# Fitting a nanobody to an Mrr-like domain

A surface that mixes greasy and charged side chains poses an awkward problem: a binder must cover the nonpolar patches without stranding polar groups away from water. The site here, on a bacterial restriction system protein with an Mrr-like N-terminal domain, was such a surface, with aromatics and leucines set among arginines and lysines. All structures and binding effects described here were computed, and none was tested by experiment.

Target sequence: MAVPNFQEFFWPLLELASDGQEHTLTEAAEVVARRFGLTEAERNEPLPSGKQTRFWNRLSWARTYLQKAQLLASAGRARFRITERGRKVLEEHPPALDVSYLLE

Starting nanobody sequence: QVQLVESGGGLVQPGGSLRLSCAASGSISSMNITGWYRQAPGEQRESVASMLLGIKAFYADSVKGRFTISRDNAKNTVALQMNSLKPEDTAVYYCHALLGPTDDPRSYWGQGTQVTVSS

Predicted complex (target, then binder):
Amino acid sequence: MAVPNFQEFFWPLLELASDGQEHTLTEAAEVVARRFGLTEAERNEPLPSGKQTRFWNRLSWARTYLQKAQLLASAGRARFRITERGRKVLEEHPPALDVSYLLE
Amino acid sequence: QVQLVESGGGLVQPGGSLRLSCAASGSISSMNITGWYRQAPGEQRESVASMLLGIKAFYADSVKGRFTISRDNAKNTVALQMNSLKPEDTAVYYCHALLGPTDDPRSYWGQGTQVTVSS
């Protein structure tokens, strides 16, 4: 399976943070890779630059968008936690949590 | 290469208003994520307001209803109107611009402008 588009990671990241605790992207990477059944090859596929993997890049962008949309908040030292707005989105359980949803 | 310069900070009484401006040396319209962050002494930098794809504005709960982010492509600026200021709004405010998602992200920060809310 190919690494999903970054929007596919929105919901899993929000769910991971649903416990209200601080999380790191490194922790999230382990959970999300398992959830999508990524192989070691897919998980470790480098970007052309060689500076990071495609998986890490896309997961990082997903977290960034959720933070910009105020569904996640930075908790410092590369940690994040869910916001009240993020909790409300989880309760709504929209059919798809994607960029279009964030722009509504 | 984009350079960002904030202005409009200062000392203001509780309940007062300030308008911060962020001038860009390159086209800000090509940056599809813009925003304002703030950092108080001893605290971590936090997101205050952002504008995603030049379309939708988002605000931290602590400032919602009091602050308004806007973008002026003709003046190549991003602004933050801050009303009903409180002592807890005291911080250095930073403009941020980001182009993404992309495999080679570009992120730009201003040097910051001090906002102090005190009687």

Numbering is sequential along each chain and follows no antibody scheme. In the starting model, the nanobody's CDR3 loop lay across the target's Trp61, its CDR1 and CDR2 loops met the target's Tyr65 and Lys68, and CDR2 extended to the target's Leu103. All mutations were in the binder, each set made on the best design so far.

## The three binding loops

Predicted engagement of the target by the I33V+I55Y+D103P design waned sharply. It had no reliable docked arrangement. Originally, binder Ile33 had rested against the target's Tyr65 and Lys68, Ile55 against its Leu103, and Asp103 had formed a salt bridge with its Arg54. Proline cannot supply that charge, but no single mutation could be blamed.

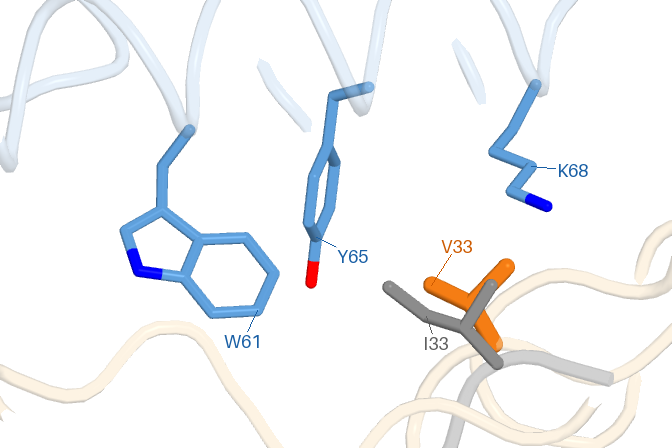
I33V beside the target's Trp61, Tyr65 and Lys68, with the old side chain gray, the new one orange and target residues blue. These views use one predicted model apiece and draw its polar contacts as dashes; the text goes by what most predictions agree on, which may be fewer bonds.

The computed affinity of I55V+L99P came out about even with the starting design, which was retained. In CDR2, the shorter valine only grazed the target's Leu103, while in CDR3 proline gave up a faint contact with the target's Trp61. Neither original side chain seemed essential.

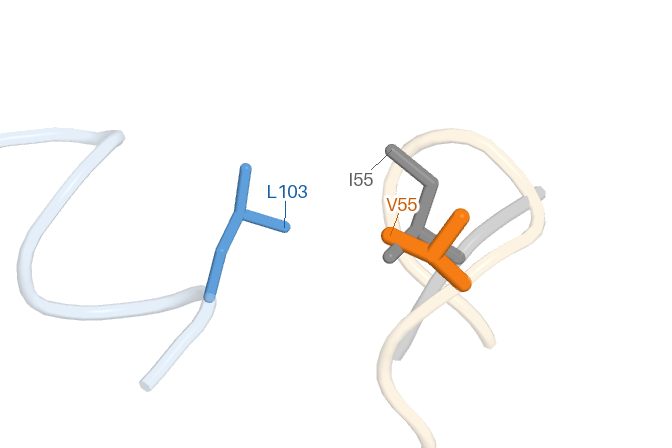
I55V beside the target's Leu103.

For P101N, the computed outcome was strongly negative for binding. Binder Pro101 had nestled among the target's Phe6, Trp61 and Tyr65, and with asparagine the complex could not be modelled confidently. In this loop, the proline ring may have supplied both nonpolar surface and a useful backbone restraint.

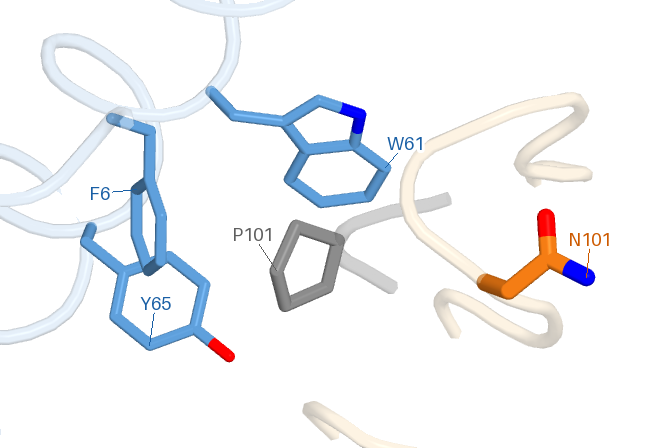
P101N, overlaid on the earlier design's pose, with the target's Phe6, Trp61 and Tyr65.

In the S50Q+L52Y design, predicted recognition of the target was much poorer, and its placement was uncertain. In CDR2, Ser50 had hydrogen-bonded to the backbone of the target's Lys68, and Leu52 had touched the target's Tyr65 and Leu103. Both replacements were larger, so crowding was a possible cause.

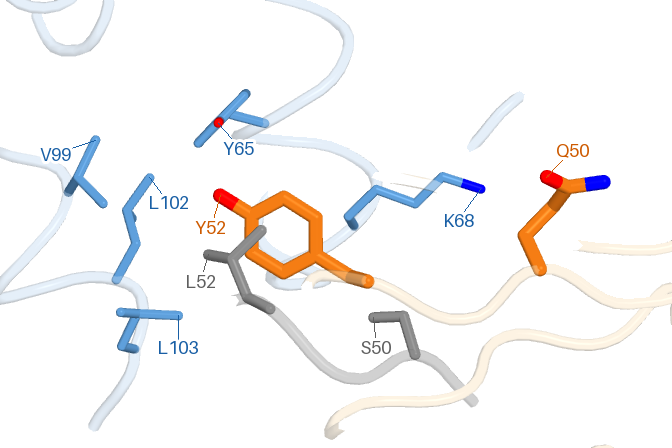
L52Y and S50Q with the target's Tyr65, Lys68, Val99, Leu102 and Leu103.

## CDR3 and the CDR2 flank

Modelled engagement by T102N+D104E+P105R intensified greatly, making it the best design so far. Binder Asp104 had lacked a steady partner, whereas glutamate reached the target's Leu47 and hydrogen-bonded to its Ser49 and Gln52. Arg105 kept the proline's contact with target Trp61 and added hydrogen bonds to Thr64 and, through its own backbone, Asn57, despite the like charge of target Arg63 nearby. Position 102 lost its backbone bonds to the target's Asn57 and Trp61. The longer side chains plausibly helped, although the mutations could only be credited together.

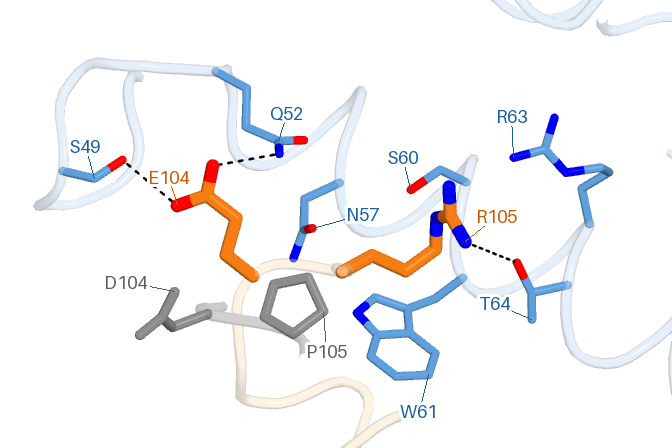
P105R and D104E with the target's Ser49, Gln52, Asn57, Ser60, Trp61, Arg63 and Thr64.

The predicted affinity of F58Y+L98T came out far behind the best design so far, with no dependable pose. Binder Phe58 had lain along the target's Lys68, Ala69 and Gln70, and Leu98 against its Trp61. Threonine offers an indole ring less nonpolar surface than leucine does, but this pair could not separate that effect from the added hydroxyl at 58.

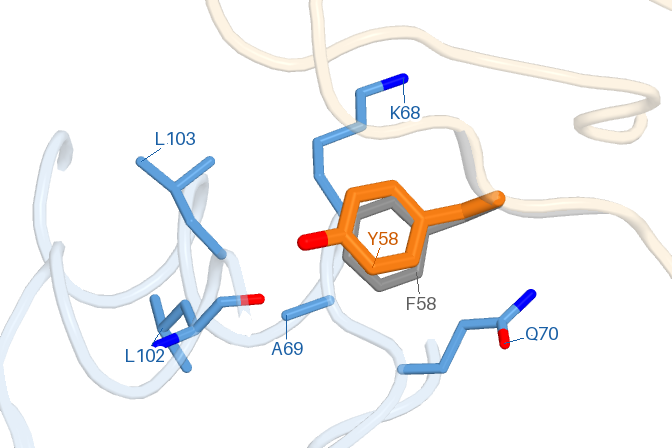
F58Y, overlaid on the earlier design's pose, with the target's Lys68, Ala69, Gln70, Leu102 and Leu103.

The calculation for E104D was strongly negative for binding. Aspartate still reached the target's Leu47 and Ser49 but lost Gln52, and binder Asp103 lost a backbone hydrogen bond to target Trp61. Since the charge was unchanged, glutamate's extra methylene probably let the carboxylate find partners without displacing the loop.

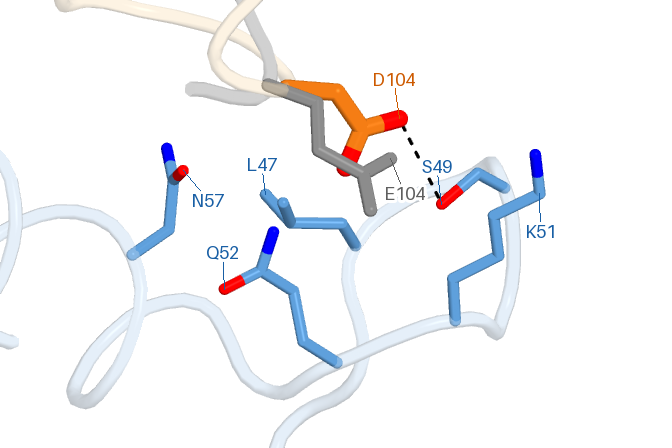
E104D with the target's Leu47, Ser49, Lys51, Gln52 and Asn57.

With I55Y+K56R, recognition was predicted to be far poorer. Both CDR2 positions still touched the target's Leu103, and arginine kept the lysine's hydrogen bond to the backbone of target Glu104. However, it also brought positive charge close to the target's Arg85. Repulsion there, or the bulk of tyrosine, could have been responsible.

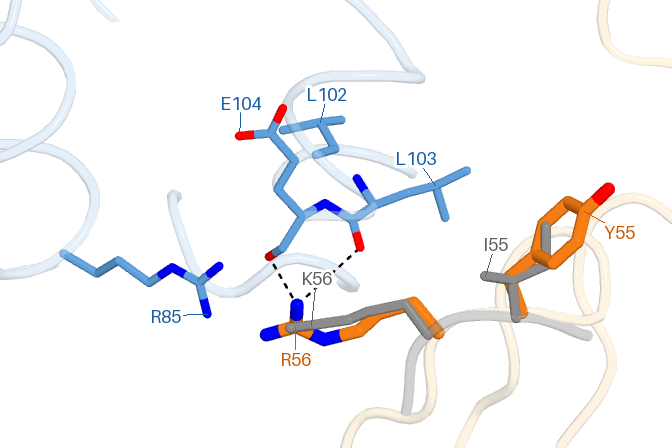
K56R and I55Y with the target's Arg85, Leu102, Leu103 and Glu104.

## Around the target's aromatic patch

When P101N was made in the altered CDR3, predicted engagement intensified, and this became the best design so far. Asparagine traded the proline's contacts with target Phe6 and Trp61 for a backbone hydrogen bond to Trp61. The neighboring binder Asn102 now touched the target's Asn5 and hydrogen-bonded with its Phe6 and Arg58, although binder Glu104 lost its bond to target Gln52. The same mutation had been very costly in the starting design, so the changes at 102, 104 and 105 had apparently produced a loop that could use the extra backbone freedom.

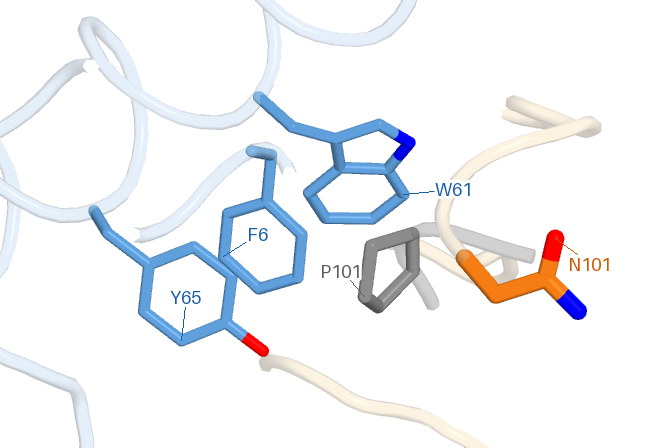
P101N with the target's Phe6, Trp61 and Tyr65.

The modelled affinity of I33M came out behind the best design so far. In CDR1, methionine kept the isoleucine's contacts with the target's Tyr65 and Lys68 and also reached Trp61 and Thr64. These added contacts did not explain the decline, though a compact, branched side chain may cost less to hold in place.

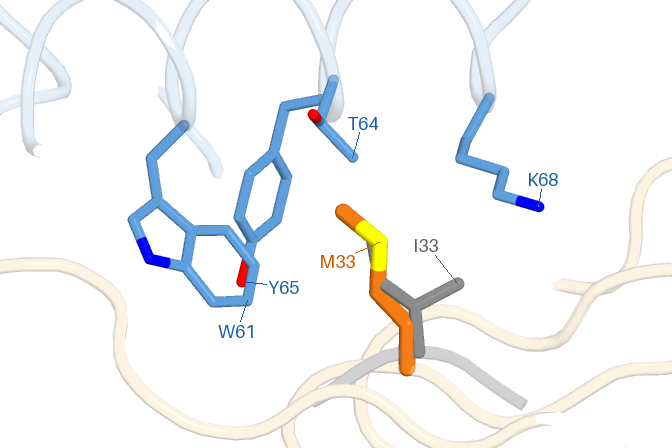
I33M with the target's Trp61, Thr64, Tyr65 and Lys68.

For L99S+G100F+R105K, the computed outcome was heavily negative for binding. Ser99 remained peripheral, Phe100 pressed against the target's Trp61 where glycine had only brushed it, and Lys105 still hydrogen-bonded to the target's Thr64. Yet binder Leu98 and Asn101 both lost their hold on Trp61, suggesting that the loop had shifted at the expense of existing contacts.

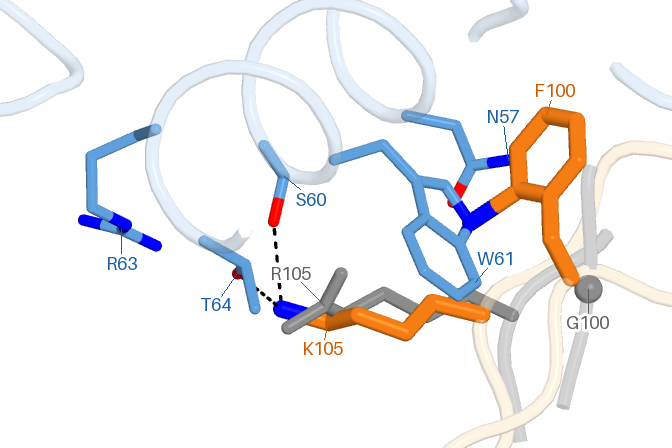
R105K and G100F with the target's Asn57, Ser60, Trp61, Arg63 and Thr64.

In F58Y+G100Q+R105S, modelled recognition was much poorer. Binder Tyr58 gained a hydrogen bond to the backbone of target Leu102, and Gln100 met target Trp61, but Ser105 lacked the arginine's bond to target Thr64. Binder Asn101 and Asn102 also lost backbone bonds to the target. Again, replacing Gly100 and Arg105 together seemed to have unsettled CDR3.

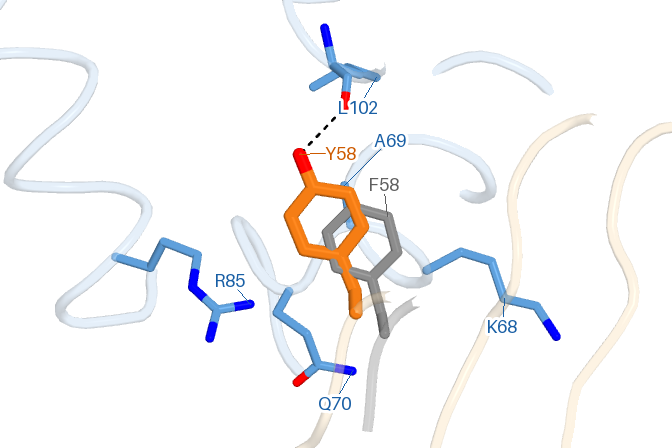
F58Y with the target's Lys68, Ala69, Gln70, Arg85 and Leu102.

## CDR2 and its CDR3 neighbors

Predicted engagement by L52E waned steeply, leaving no credible docked model. Binder Leu52 had rested against the target's Tyr65. A carboxylate in that nonpolar setting would probably have shed water without adequate compensation, and here no other mutation complicated the comparison.

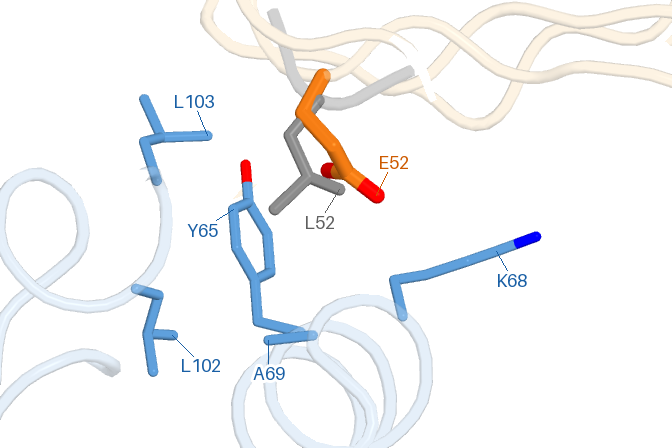
L52E with the target's Tyr65, Lys68, Ala69, Leu102 and Leu103.

The computed affinity of S50D+L52F+G100S came out far behind, and its pose was unresolved. Binder Ser50 and Gly100 had only skimmed the target's Lys68 and Trp61, respectively, while Leu52 had contacted its Tyr65. Phenylalanine preserved nonpolar character at 52, so shape might also have mattered, though either accompanying mutation could have caused the loss.

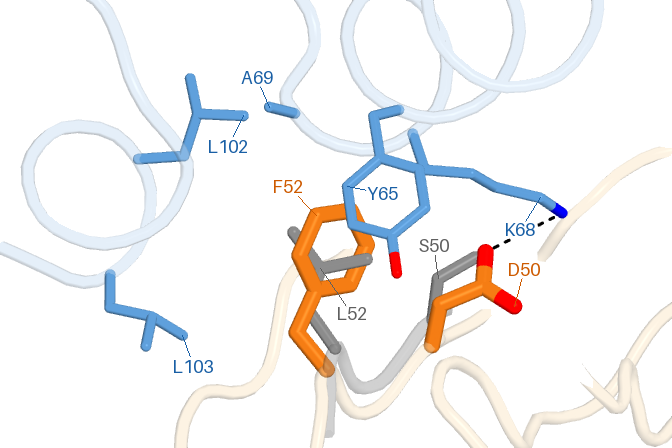
L52F and S50D with the target's Tyr65, Lys68, Ala69, Leu102 and Leu103.

For I55V+L98M+D103N, the prediction was essentially flat for binding, and the mutations were not carried forward. Valine again loosened contact with target Leu103, while methionine kept the leucine's contact with target Trp61 and added Thr64. Binder Asn103 hydrogen-bonded to the target's Arg54 and Arg58, where aspartate had been only loosely engaged. A negative charge at 103 thus appeared dispensable in this loop.

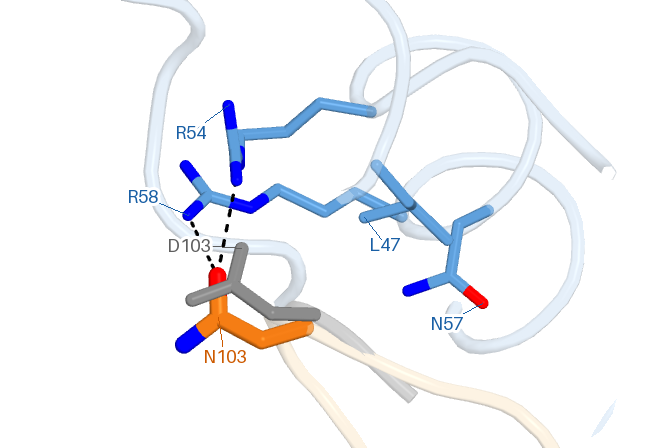
D103N with the target's Leu47, Arg54, Asn57 and Arg58.

In N32S+L52G+F58Y, recognition was computed to be far poorer. Binder Ser32 touched target Trp61 as asparagine had, but Gly52 lost target Tyr65, and Tyr58 kept only a faint contact with target Gln70. Binder Ile33 also left Tyr65, and binder Tyr37 lost its hydrogen bond to target Lys68. Removing the leucine side chain may have loosened this whole face.

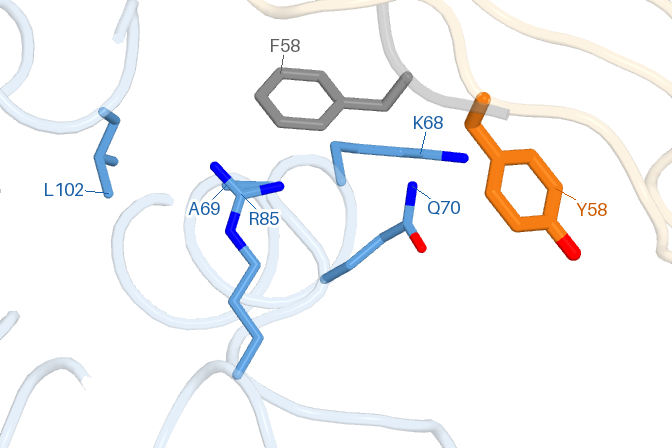
F58Y with the target's Lys68, Ala69, Gln70, Arg85 and Leu102.

Modelled engagement by I55Y+N101I waned greatly. Tyr55 met the target's Leu103 as isoleucine had. Ile101 lay among the target's Phe6, Trp61 and Tyr65, but the backbone bond to Trp61 disappeared, as did the contact between binder Asn102 and target Asn5. A branched side chain may have distorted the turn, although tyrosine at 55 had also accompanied earlier losses.

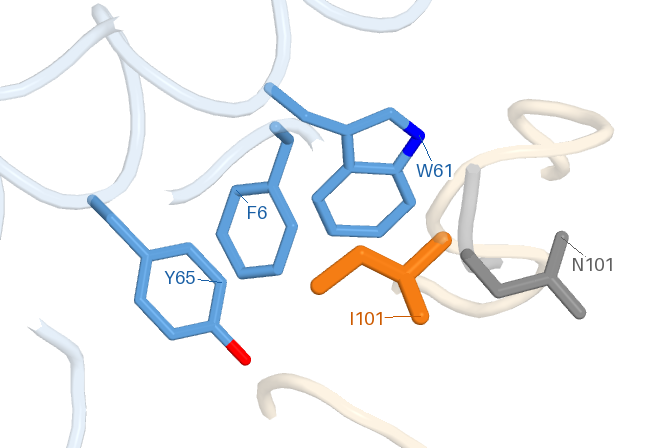
N101I with the target's Phe6, Trp61 and Tyr65.

The predicted affinity of F58Y+L99K came out ahead, and it became the best design so far. Binder Tyr58 retained the phenylalanine's contacts with the target's Lys68, Ala69 and Gln70, while adding hydrogen bonds to Arg85 and the Leu102 backbone. Lys99, like leucine, hardly met target Trp61. The hydroxyl was an appealing explanation, but F58Y was never tested alone and had appeared in much poorer designs, so any benefit depended on its companions.

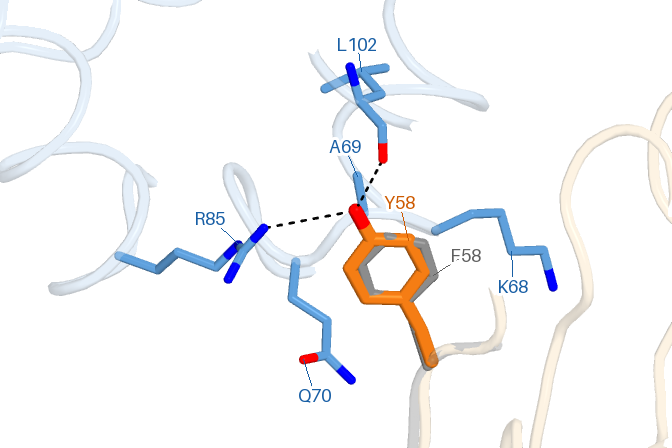
F58Y with the target's Lys68, Ala69, Gln70, Arg85 and Leu102.

For K56N+N101D+E104Y, the computed outcome was strongly negative for binding. Binder Asn56 still met target Leu103 but lost target Glu104. Asp101 kept a backbone bond to target Trp61 but lacked the contacts that asparagine had by then made with target Phe6 and Tyr65, including a hydrogen bond to the latter. Tyr104 abandoned the target's Leu47 and Ser49. Any of these losses could have contributed.

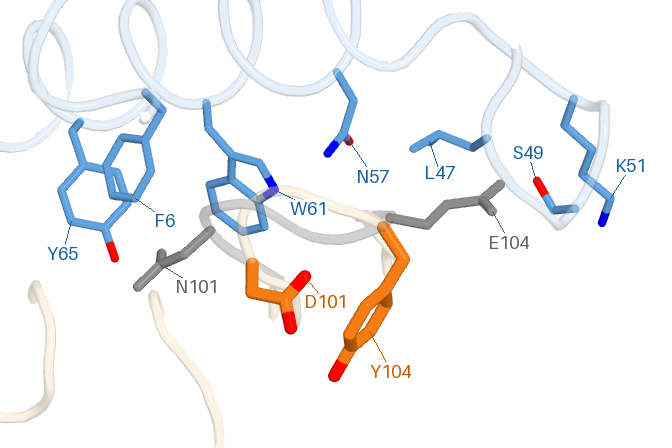
N101D and E104Y with the target's Phe6, Leu47, Ser49, Lys51, Asn57, Trp61 and Tyr65.

## What the target wants from a binder

The best design overall carried F58Y+L99K+P101N+T102N+D104E+P105R. Its interface was modelled with confidence, and it was predicted to bind far better than the starting nanobody.

Final sequence: QVQLVESGGGLVQPGGSLRLSCAASGSISSMNITGWYRQAPGEQRESVASMLLGIKAYYADSVKGRFTISRDNAKNTVALQMNSLKPEDTAVYYCHALKGNNDERRSYWGQGTQVTVSS

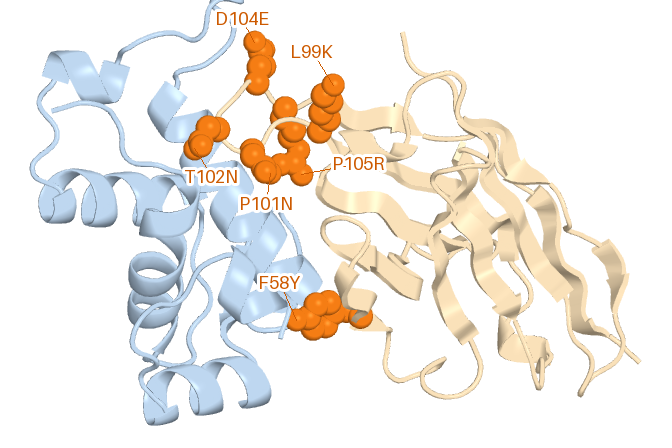
The final complex, with the target pale blue, the binder pale orange and side chains that differ from the start as orange spheres.

The predictions favored aliphatic side chains against the target's aromatic rings: binder Ile33 and Leu52 at Tyr65, and Leu98, or possibly methionine, at Trp61. Around these, binder Tyr37 and Ser50 hydrogen-bonded to target Lys68, Ile55 and Lys56 covered target Leu103, and Tyr58 offered both a ring and a hydroxyl near target Arg85.

In CDR3, they favored polar residues with suitable reach: Glu104 for the target's Leu47 and Ser49, Arg105 for its Trp61 and Thr64, and Asn102 for its Arg58 and Phe6 backbone. Asn101 was favored only once the loop beside it had changed. Binder positions 99 and 103 appeared more tolerant.

The predictions argued most directly against glutamate at binder position 52, aspartate at 104 and methionine at 33. Other replacements of Leu52, tyrosine at 55 and any side chain at Gly100 also accompanied large predicted losses, though always alongside other mutations. Extra contact with the target's aromatics was no guarantee of improvement, and the models favored designs that preserved the surrounding hydrogen bonds.